User: What chemical problem does this site on the HigA-family addiction module antidote protein, from Pseudomonadota, pose for a nanobody?

Expert: It is a largely helical surface where aromatic and aliphatic side chains lie beside acidic ones. A binder has to cover the greasy parts without burying a charge that has no partner. All structures and binding changes here come from computer prediction, not from the lab.

User: Here are the sequences, numbered sequentially along each chain rather than by an antibody scheme.

Target: MSIPVEDLPLIDFSDIIDPTADRTPLIHPGEILQEDFLKPLGISQYALAKAIGVSPRRINEIVKGQRGMTTDTALRLAAFFGTDPQSWLNLQNHYDMEQARDVMADILARIPHYERLAA

Starting nanobody: QVQLVESGGGLVQAGGSLRLSCAASGSIGITIDKGWYRQAPGKERELVAAIDVFINRKYADSVKGRFTISRDNAKNTVYLQMNSLKPEDTAVYYCNFVIREGFPRRSDEEDYWGKGTPVTVSS

Predicted structure:
């Protein structure tokens, strides 16, 4: 059985031609934690929280996308999973950047380039 | 044991597009890397595109700007969108998953390969 590809939003982006543009959906680091680490390893959120010494609420909120990945959490996850802590922070920074671009578009459009100030 | 199933290959005219899919079943452990490789007759298998668990992407120079790798976390699936296809892209395309079981200090990484899906680009 195949599920129809939900291409309509991606197709809508195709009229802007940028061959280097990344059109993948925006992913919170908590989704990576849940779907790519916890589920495949069979580790509950509670067991993870206990193992890395944080509250289960912190892990649950991160997985739900309600709490950001801090440096403290990134270091603890990296120690536990044997990953690079910078990789966790890069996911968070990318998420924050893309969220902010949408919200701040008008504000940023009004900021002049340096060269105009020098003139 | 992990089984990878590719789909989406076929015959296409130059300038056309194809989307390859590769889904994994029976997977246990962390999928570290997902990738697409290709092998033309008489040539060695070469990397086309890869994406790691942290969504870092890498492309062969010959496909940059034309091909896009993506994935679906929930479906354990990797995709390759191939645009502006050239006859030189004709090859059998293989998906590859690198999977690490258990805690990293005690686990070996294992490569899993699909059977391959042929892509022919005619002029």
């Amino acid at each position: 059985m195949s599920i129809p590809v939900e291409d309509l939003p991606l197709i809508d982006f195709s009229d802007i031609i940028d061959p280097t543009a990344d059109r993948t959906p925006l992913i919170h680091p908590g989704e990576i934690l849940q779907e790519d680490f916890l589920k495949p390893l069979g580790i509950s959120q509670y067991a993870l929280a206990k193992a890395i010494g944080v509250s289960p609420r912190r892990i649950n909120e991160i997985v739900k996308g309600q709490r950001g990945m801090t440096t403290d959490t990134a270091l603890r996850l990296a120690a536990f999973f044997g990953t690079d802590p910078q990789s966790w922070l890069n996911l968070q920074n990318h998420y924050d950047m893309e969220q902010a671009r949408d919200v701040m578009a008008d504000i940023l459009a009004r900021i002049p380039h340096y060269e105009r100030l020098a003139a | 044991q992990v089984q990878l199933v590719e789909s989406g290959g076929g015959l296409v005219q130059a300038g056309g597009s194809l989307r390859l899919s590769c889904a994994a079943s029976g997977s246990i452990g962390i999928t570290i890397d997902k990738g697409w490789y290709r092998q033309a007759p008489g040539k060695e298998r070469e990397l086309v595109a890869a994406i790691d668990v942290f969504i870092n992407r890498k492309y062969a120079d010959s496909v940059k700007g034309r091909f896009t790798i993506s994935r679906d976390n929930a479906k354990n699936t990797v995709y390759l969108q191939m645009n502006s296809l050239k006859p030189e892209d004709t090859a059998v395309y293989y998906c590859n998953f690198v999977i690490r079981e258990g805690f990293p200090r005690r686990s070996d990484e294992e490569d899993y390969w699909g059977k391959g899906t042929p892509v022919t680009v005619s002029s």

How do they meet?

Expert: In CDR2, the binder's F54 lies against target F37, T83, S87, W88 and L91, with V53 on D36 and F37, and I55 on I32. I30 in CDR1 covers target F37 and L41. From CDR3, F103 and P104 rest on target F80 and F81 respectively, and R100 hydrogen-bonds to the F81 backbone. Framework R71 forms a salt bridge with target D36, while N73 hydrogen-bonds to D36 and touches E35. This design is our reference until a variant beats it.

User: What does the substitution G29V in the binder's CDR1 do?

Expert: Predicted binding is weaker. Valine only grazes target P40 and L41, as glycine does, but the pose shifts, and binder I30 loses F37 while F103 loses F80. The loop may need glycine's flexibility or small size.

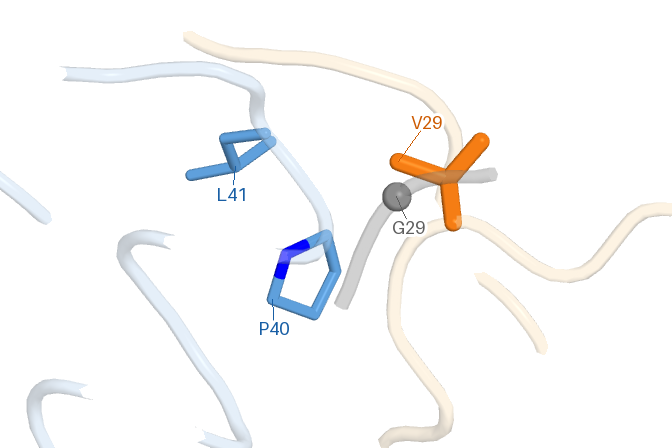
G29V near target P40 and L41, with the old side chain gray, the new one orange and target residues blue. Only one of the repeated predictions is pictured each time, with dashes for its possible hydrogen bonds; the text goes by what most predictions agree on, which may be fewer bonds.

User: And G29Y together with F103L in CDR3?

Expert: This variant comes out behind in the prediction. Y29 merely brushes target P40, and L103 gives up the ring's packing on F80 for a faint touch on F81. Either substitution could be responsible.

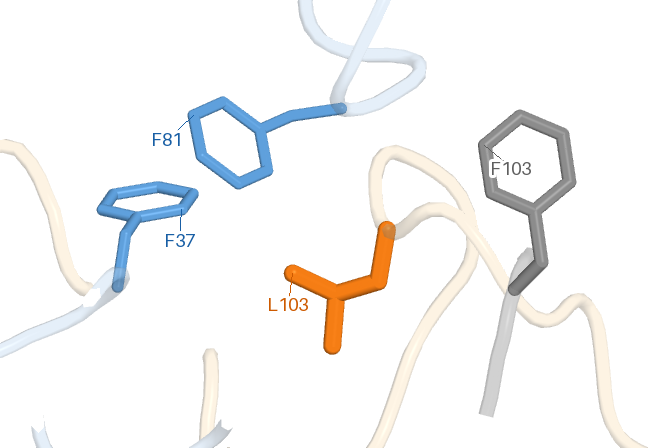
F103L with target F37 and F81, the old binder laid onto the new pose.

User: What about V53R in CDR2 with P104W in CDR3?

Expert: Predicted binding is much weaker, and no reliable pose emerges. The reference has valine against target D36 and F37, and proline against F81. Arginine might pair with D36, but it could also push a long, charged side chain against F37. Tryptophan adds bulk too, so the cause stays open.

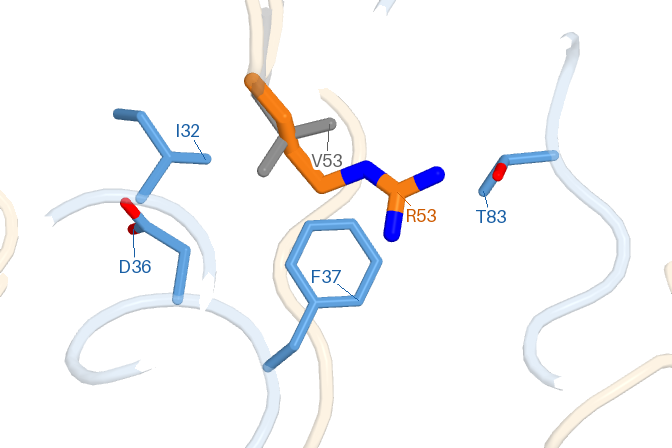
V53R laid onto the reference pose, with target I32, D36, F37 and T83.

User: How does G102A in CDR3 fare?

Expert: It comes out level in the prediction. Glycine has no stable contact, and alanine just reaches target L41. The pose shifts and binder K58 gains a salt bridge with target D15, without net benefit, so the reference stays.

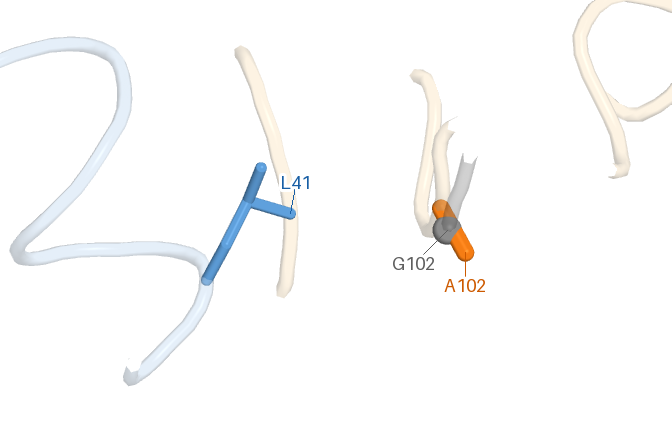
G102A near target L41, the old binder laid onto the new pose.

User: What happens with F54Y in CDR2?

Expert: It is expected to reduce affinity sharply, leaving no dependable pose. Phenylalanine sits among target F37, T83, S87, W88 and L91, and tyrosine differs only by a hydroxyl. That group probably finds neither room nor a hydrogen-bond partner in this mostly nonpolar pocket.

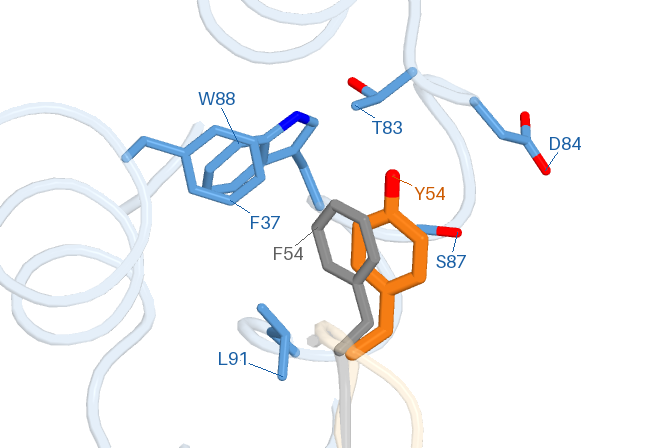
F54Y laid onto the reference pose, with target F37, T83, D84, S87, W88 and L91.

User: And I30Y in CDR1?

Expert: The variant is expected to be a weaker binder. Tyrosine still covers target F37 and L41, but the pose moves and binder R100 loses its hydrogen bond to the F81 backbone. New contacts, binder D33 on target F13 and binder Y59 on target I17, do not compensate. The larger ring may nudge the nanobody out of place.

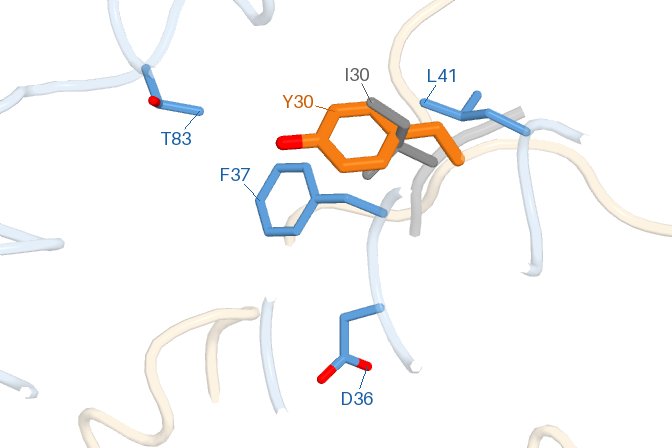
I30Y with target D36, F37, L41 and T83, the old binder laid onto the new pose.

User: What does G29L do?

Expert: It comes out far behind in the prediction. Glycine skims target P40 and L41, while leucine skims only P40. The pose shifts, taking binder I30 off F37 and breaking R100's bond to F81. As with valine, an added side chain seems to disturb other contacts while contributing little itself.

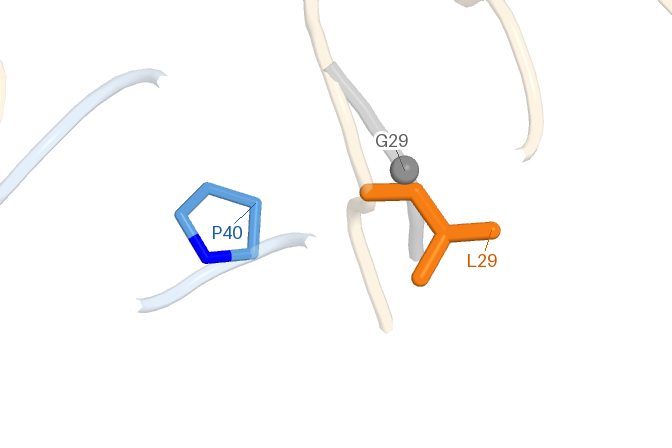
G29L near target P40, the old binder laid onto the new pose.

User: How about V53I?

Expert: Predicted binding is essentially unchanged. Isoleucine meets target D36 and F37 just as valine does, though the pose shifts. Both are branched and nonpolar, and the extra carbon appears tolerated but unrewarded.

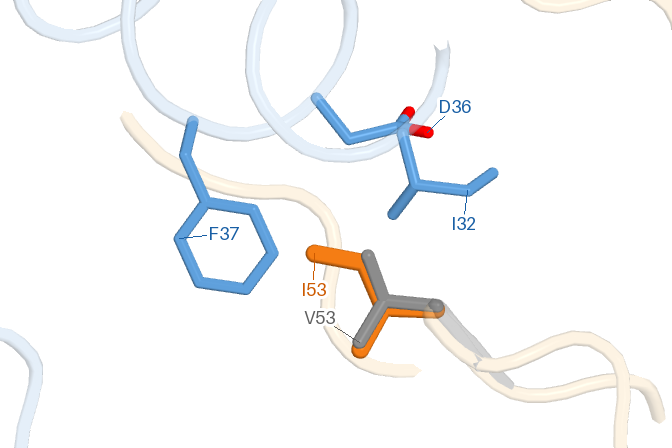
V53I with target I32, D36 and F37.

User: What about the binder's I32N in CDR1 with R57T in CDR2?

Expert: The pair is expected to reduce affinity greatly, and the complex cannot be modelled with confidence. In the reference, binder I32 has no lasting target contact and R57 only skirts target D22 and T24, so contacts explain little. Asparagine might unsettle the loop, or threonine might remove a useful positive charge.

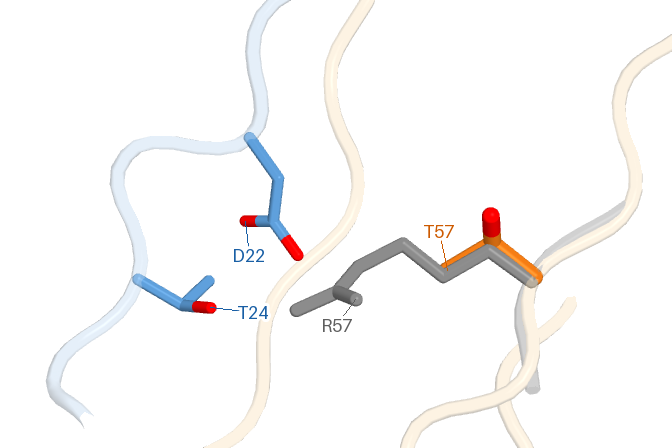
R57T laid onto the reference pose, with target D22 and T24.

User: And I30L combined with F54Y?

Expert: Predicted binding is weaker, with a different pose. Position 30 leaves target F37 and L41 for I27, E31, I32 and E35, with a backbone hydrogen bond to D36. Y54 keeps only L91 of its old partners and adds N90 and H94, the latter with a backbone hydrogen bond. This fits the idea that the original pocket suits tyrosine poorly, though leucine's share is unknown.

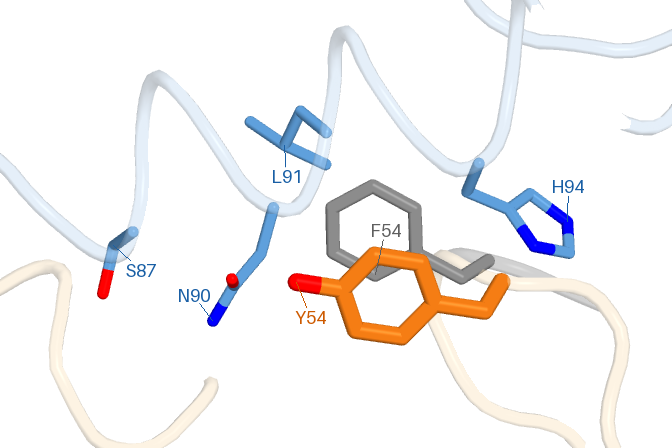
F54Y with target S87, N90, L91 and H94, the old binder laid onto the new pose.

User: How does V53K with F103I do?

Expert: It is expected to be a much weaker binder, with no trustworthy pose. Lysine puts a charge where valine meets target D36 and F37, and isoleucine removes the ring that rests on F80. The result resembles that of the V53R variant, but neither isolates the charge.

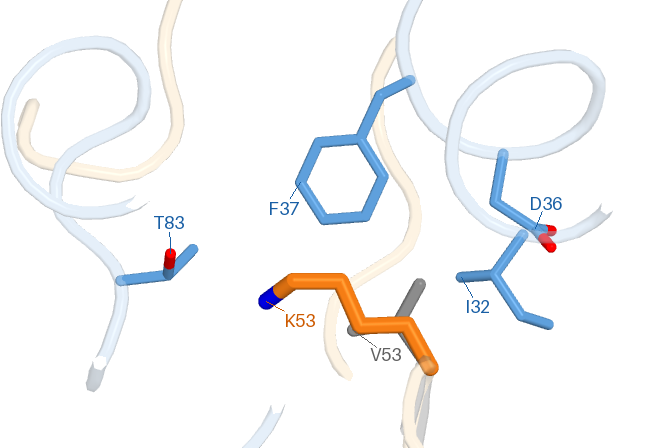
V53K laid onto the reference pose, with target I32, D36, F37 and T83.

User: What about V53A with R100G in CDR3?

Expert: This variant falls far behind in the prediction and settles into no convincing pose. Alanine offers less surface to target D36 and F37. Glycine removes the arginine that bonds to the F81 backbone and may loosen CDR3. Either loss could matter.

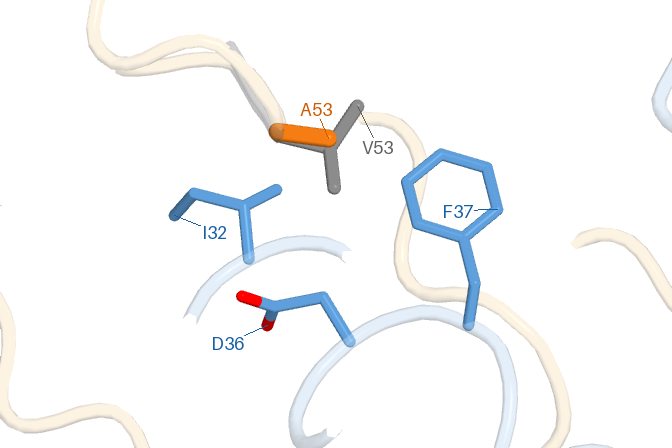
V53A laid onto the reference pose, with target I32, D36 and F37.

User: And R105S in CDR3?

Expert: Predicted affinity stays about the same. Neither arginine nor serine holds a contact with the target, so this charge appears dispensable.

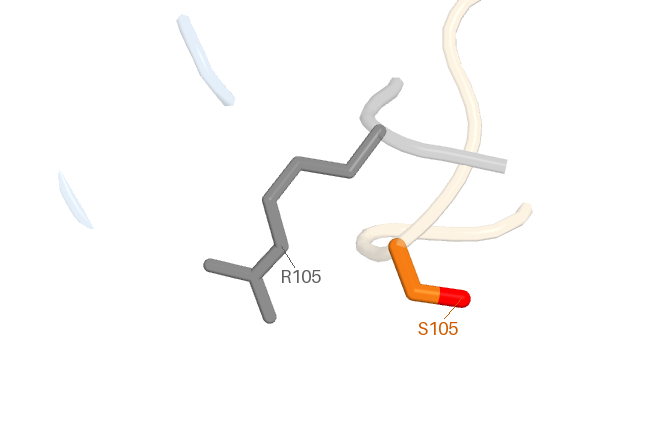
R105S, with no target residue close enough to be drawn.

User: What does P104D do?

Expert: It comes out roughly even in the prediction. The pose shifts, and aspartate does not keep proline's contact with target F81. That contact apparently contributes little.

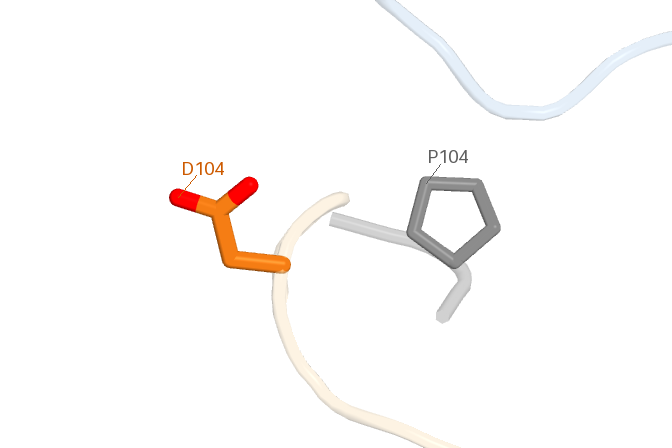
P104D, the old binder laid onto the new pose, with no target residue close enough to be drawn.

User: And P104K?

Expert: It is expected to leave affinity much as it is. Lysine also lets go of target F81 and finds no other partner. Since either charge is tolerated, the side chain probably faces solvent. The starting design remains the reference.

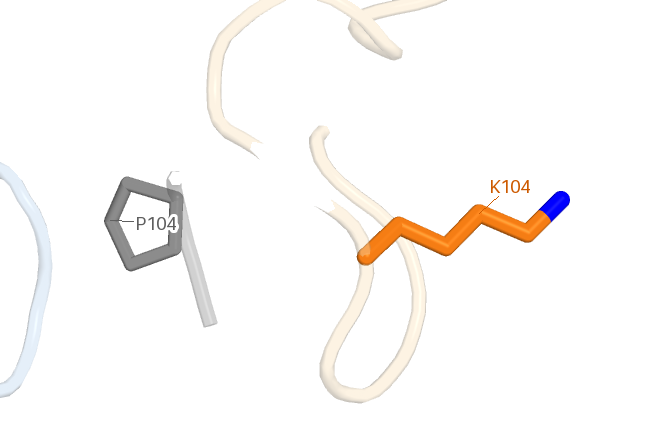
P104K, the old binder laid onto the new pose, with no target residue close enough to be drawn.

User: What happens with I30V?

Expert: Predicted binding is stronger, and this variant becomes the reference. Valine keeps isoleucine's contacts with target F37 and L41 and adds D36. Elsewhere, binder W113 gains target L8, while F103 leaves F80. Taken with I30Y, this suggests that a compact side chain lets CDR1 seat better.

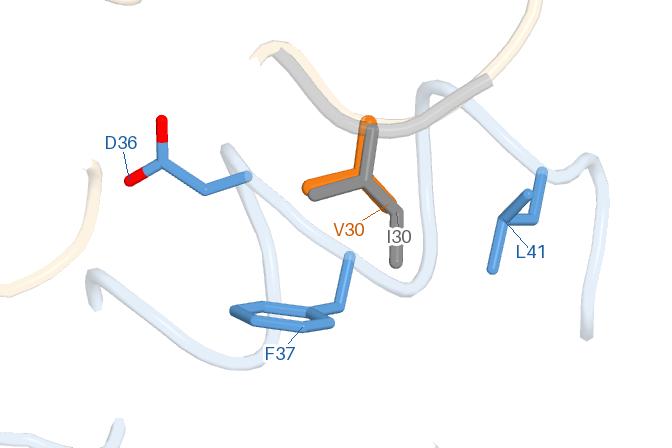
I30V with target D36, F37 and L41, the old binder laid onto the new pose.

User: How about D33E in CDR1 with E110I in CDR3?

Expert: The pair is expected to enhance affinity over the I30V reference, so both are kept. D33 lightly touches target I11 and F13, whereas E33 has no steady partner, and neither residue at 110 has one. The pose shifts, with binder V30 losing D36 and A50 losing I11 and F13. These contacts do not explain the gain. Removing a negative charge might help near an acidic target, but neither substitution is tested alone.

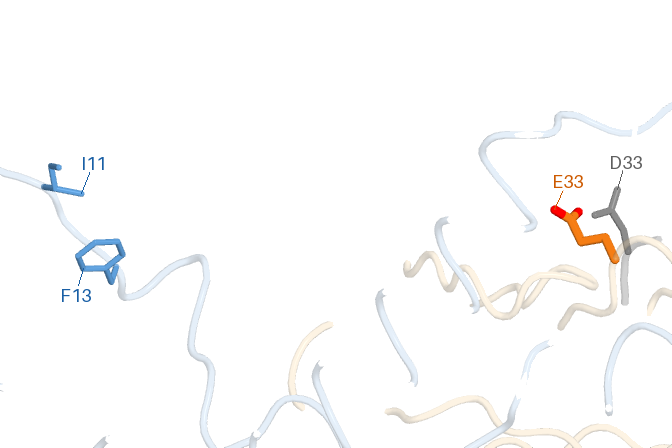
D33E with target I11 and F13.

User: Which design is best overall?

Expert: The one carrying I30V, D33E and E110I. It comes out far ahead of the start in the prediction, with a confidently modelled interface.

Its sequence: QVQLVESGGGLVQAGGSLRLSCAASGSIGVTIEKGWYRQAPGKERELVAAIDVFINRKYADSVKGRFTISRDNAKNTVYLQMNSLKPEDTAVYYCNFVIREGFPRRSDEIDYWGKGTPVTVSS

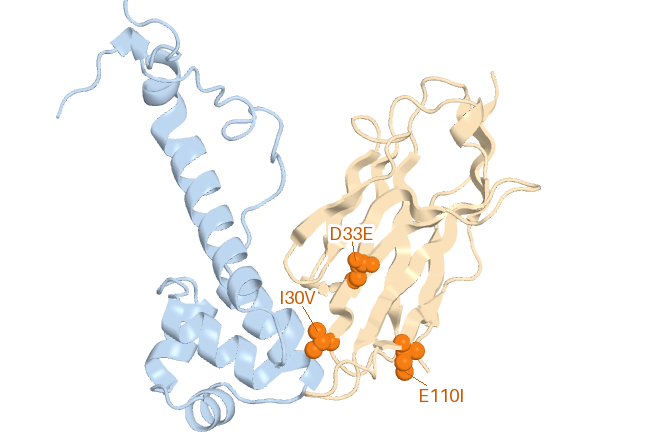
The whole final complex, target pale blue and binder pale orange, with side chains that differ from the start as orange spheres.

User: So what does this target want from a binder?

Expert: The predictions favor nonpolar side chains gathered around target F37. That means phenylalanine at binder position 54, against F37, T83, S87, W88 and L91; a compact valine at 30, on F37 and L41; and valine or isoleucine at 53, on D36 and F37. In the final design, I55 covers target I27, I32 and L91, and F103 lies on F37, L41 and F81. Polar links border this core: binder R71 to D36, N73 to E31, and R100 to the F81 backbone. None of I55, R71, N73, R100 and F103 is varied alone, so their individual worth is uncertain.

The predictions also favor keeping glycine at 29 and avoiding tyrosine at 30 or 54. Charged or smaller residues at 53, and the I32N and R57T pair, call for caution, though that evidence comes only from double substitutions. Positions 102, 104 and 105 are more forgiving, accepting alanine, either charge and serine respectively with little predicted effect.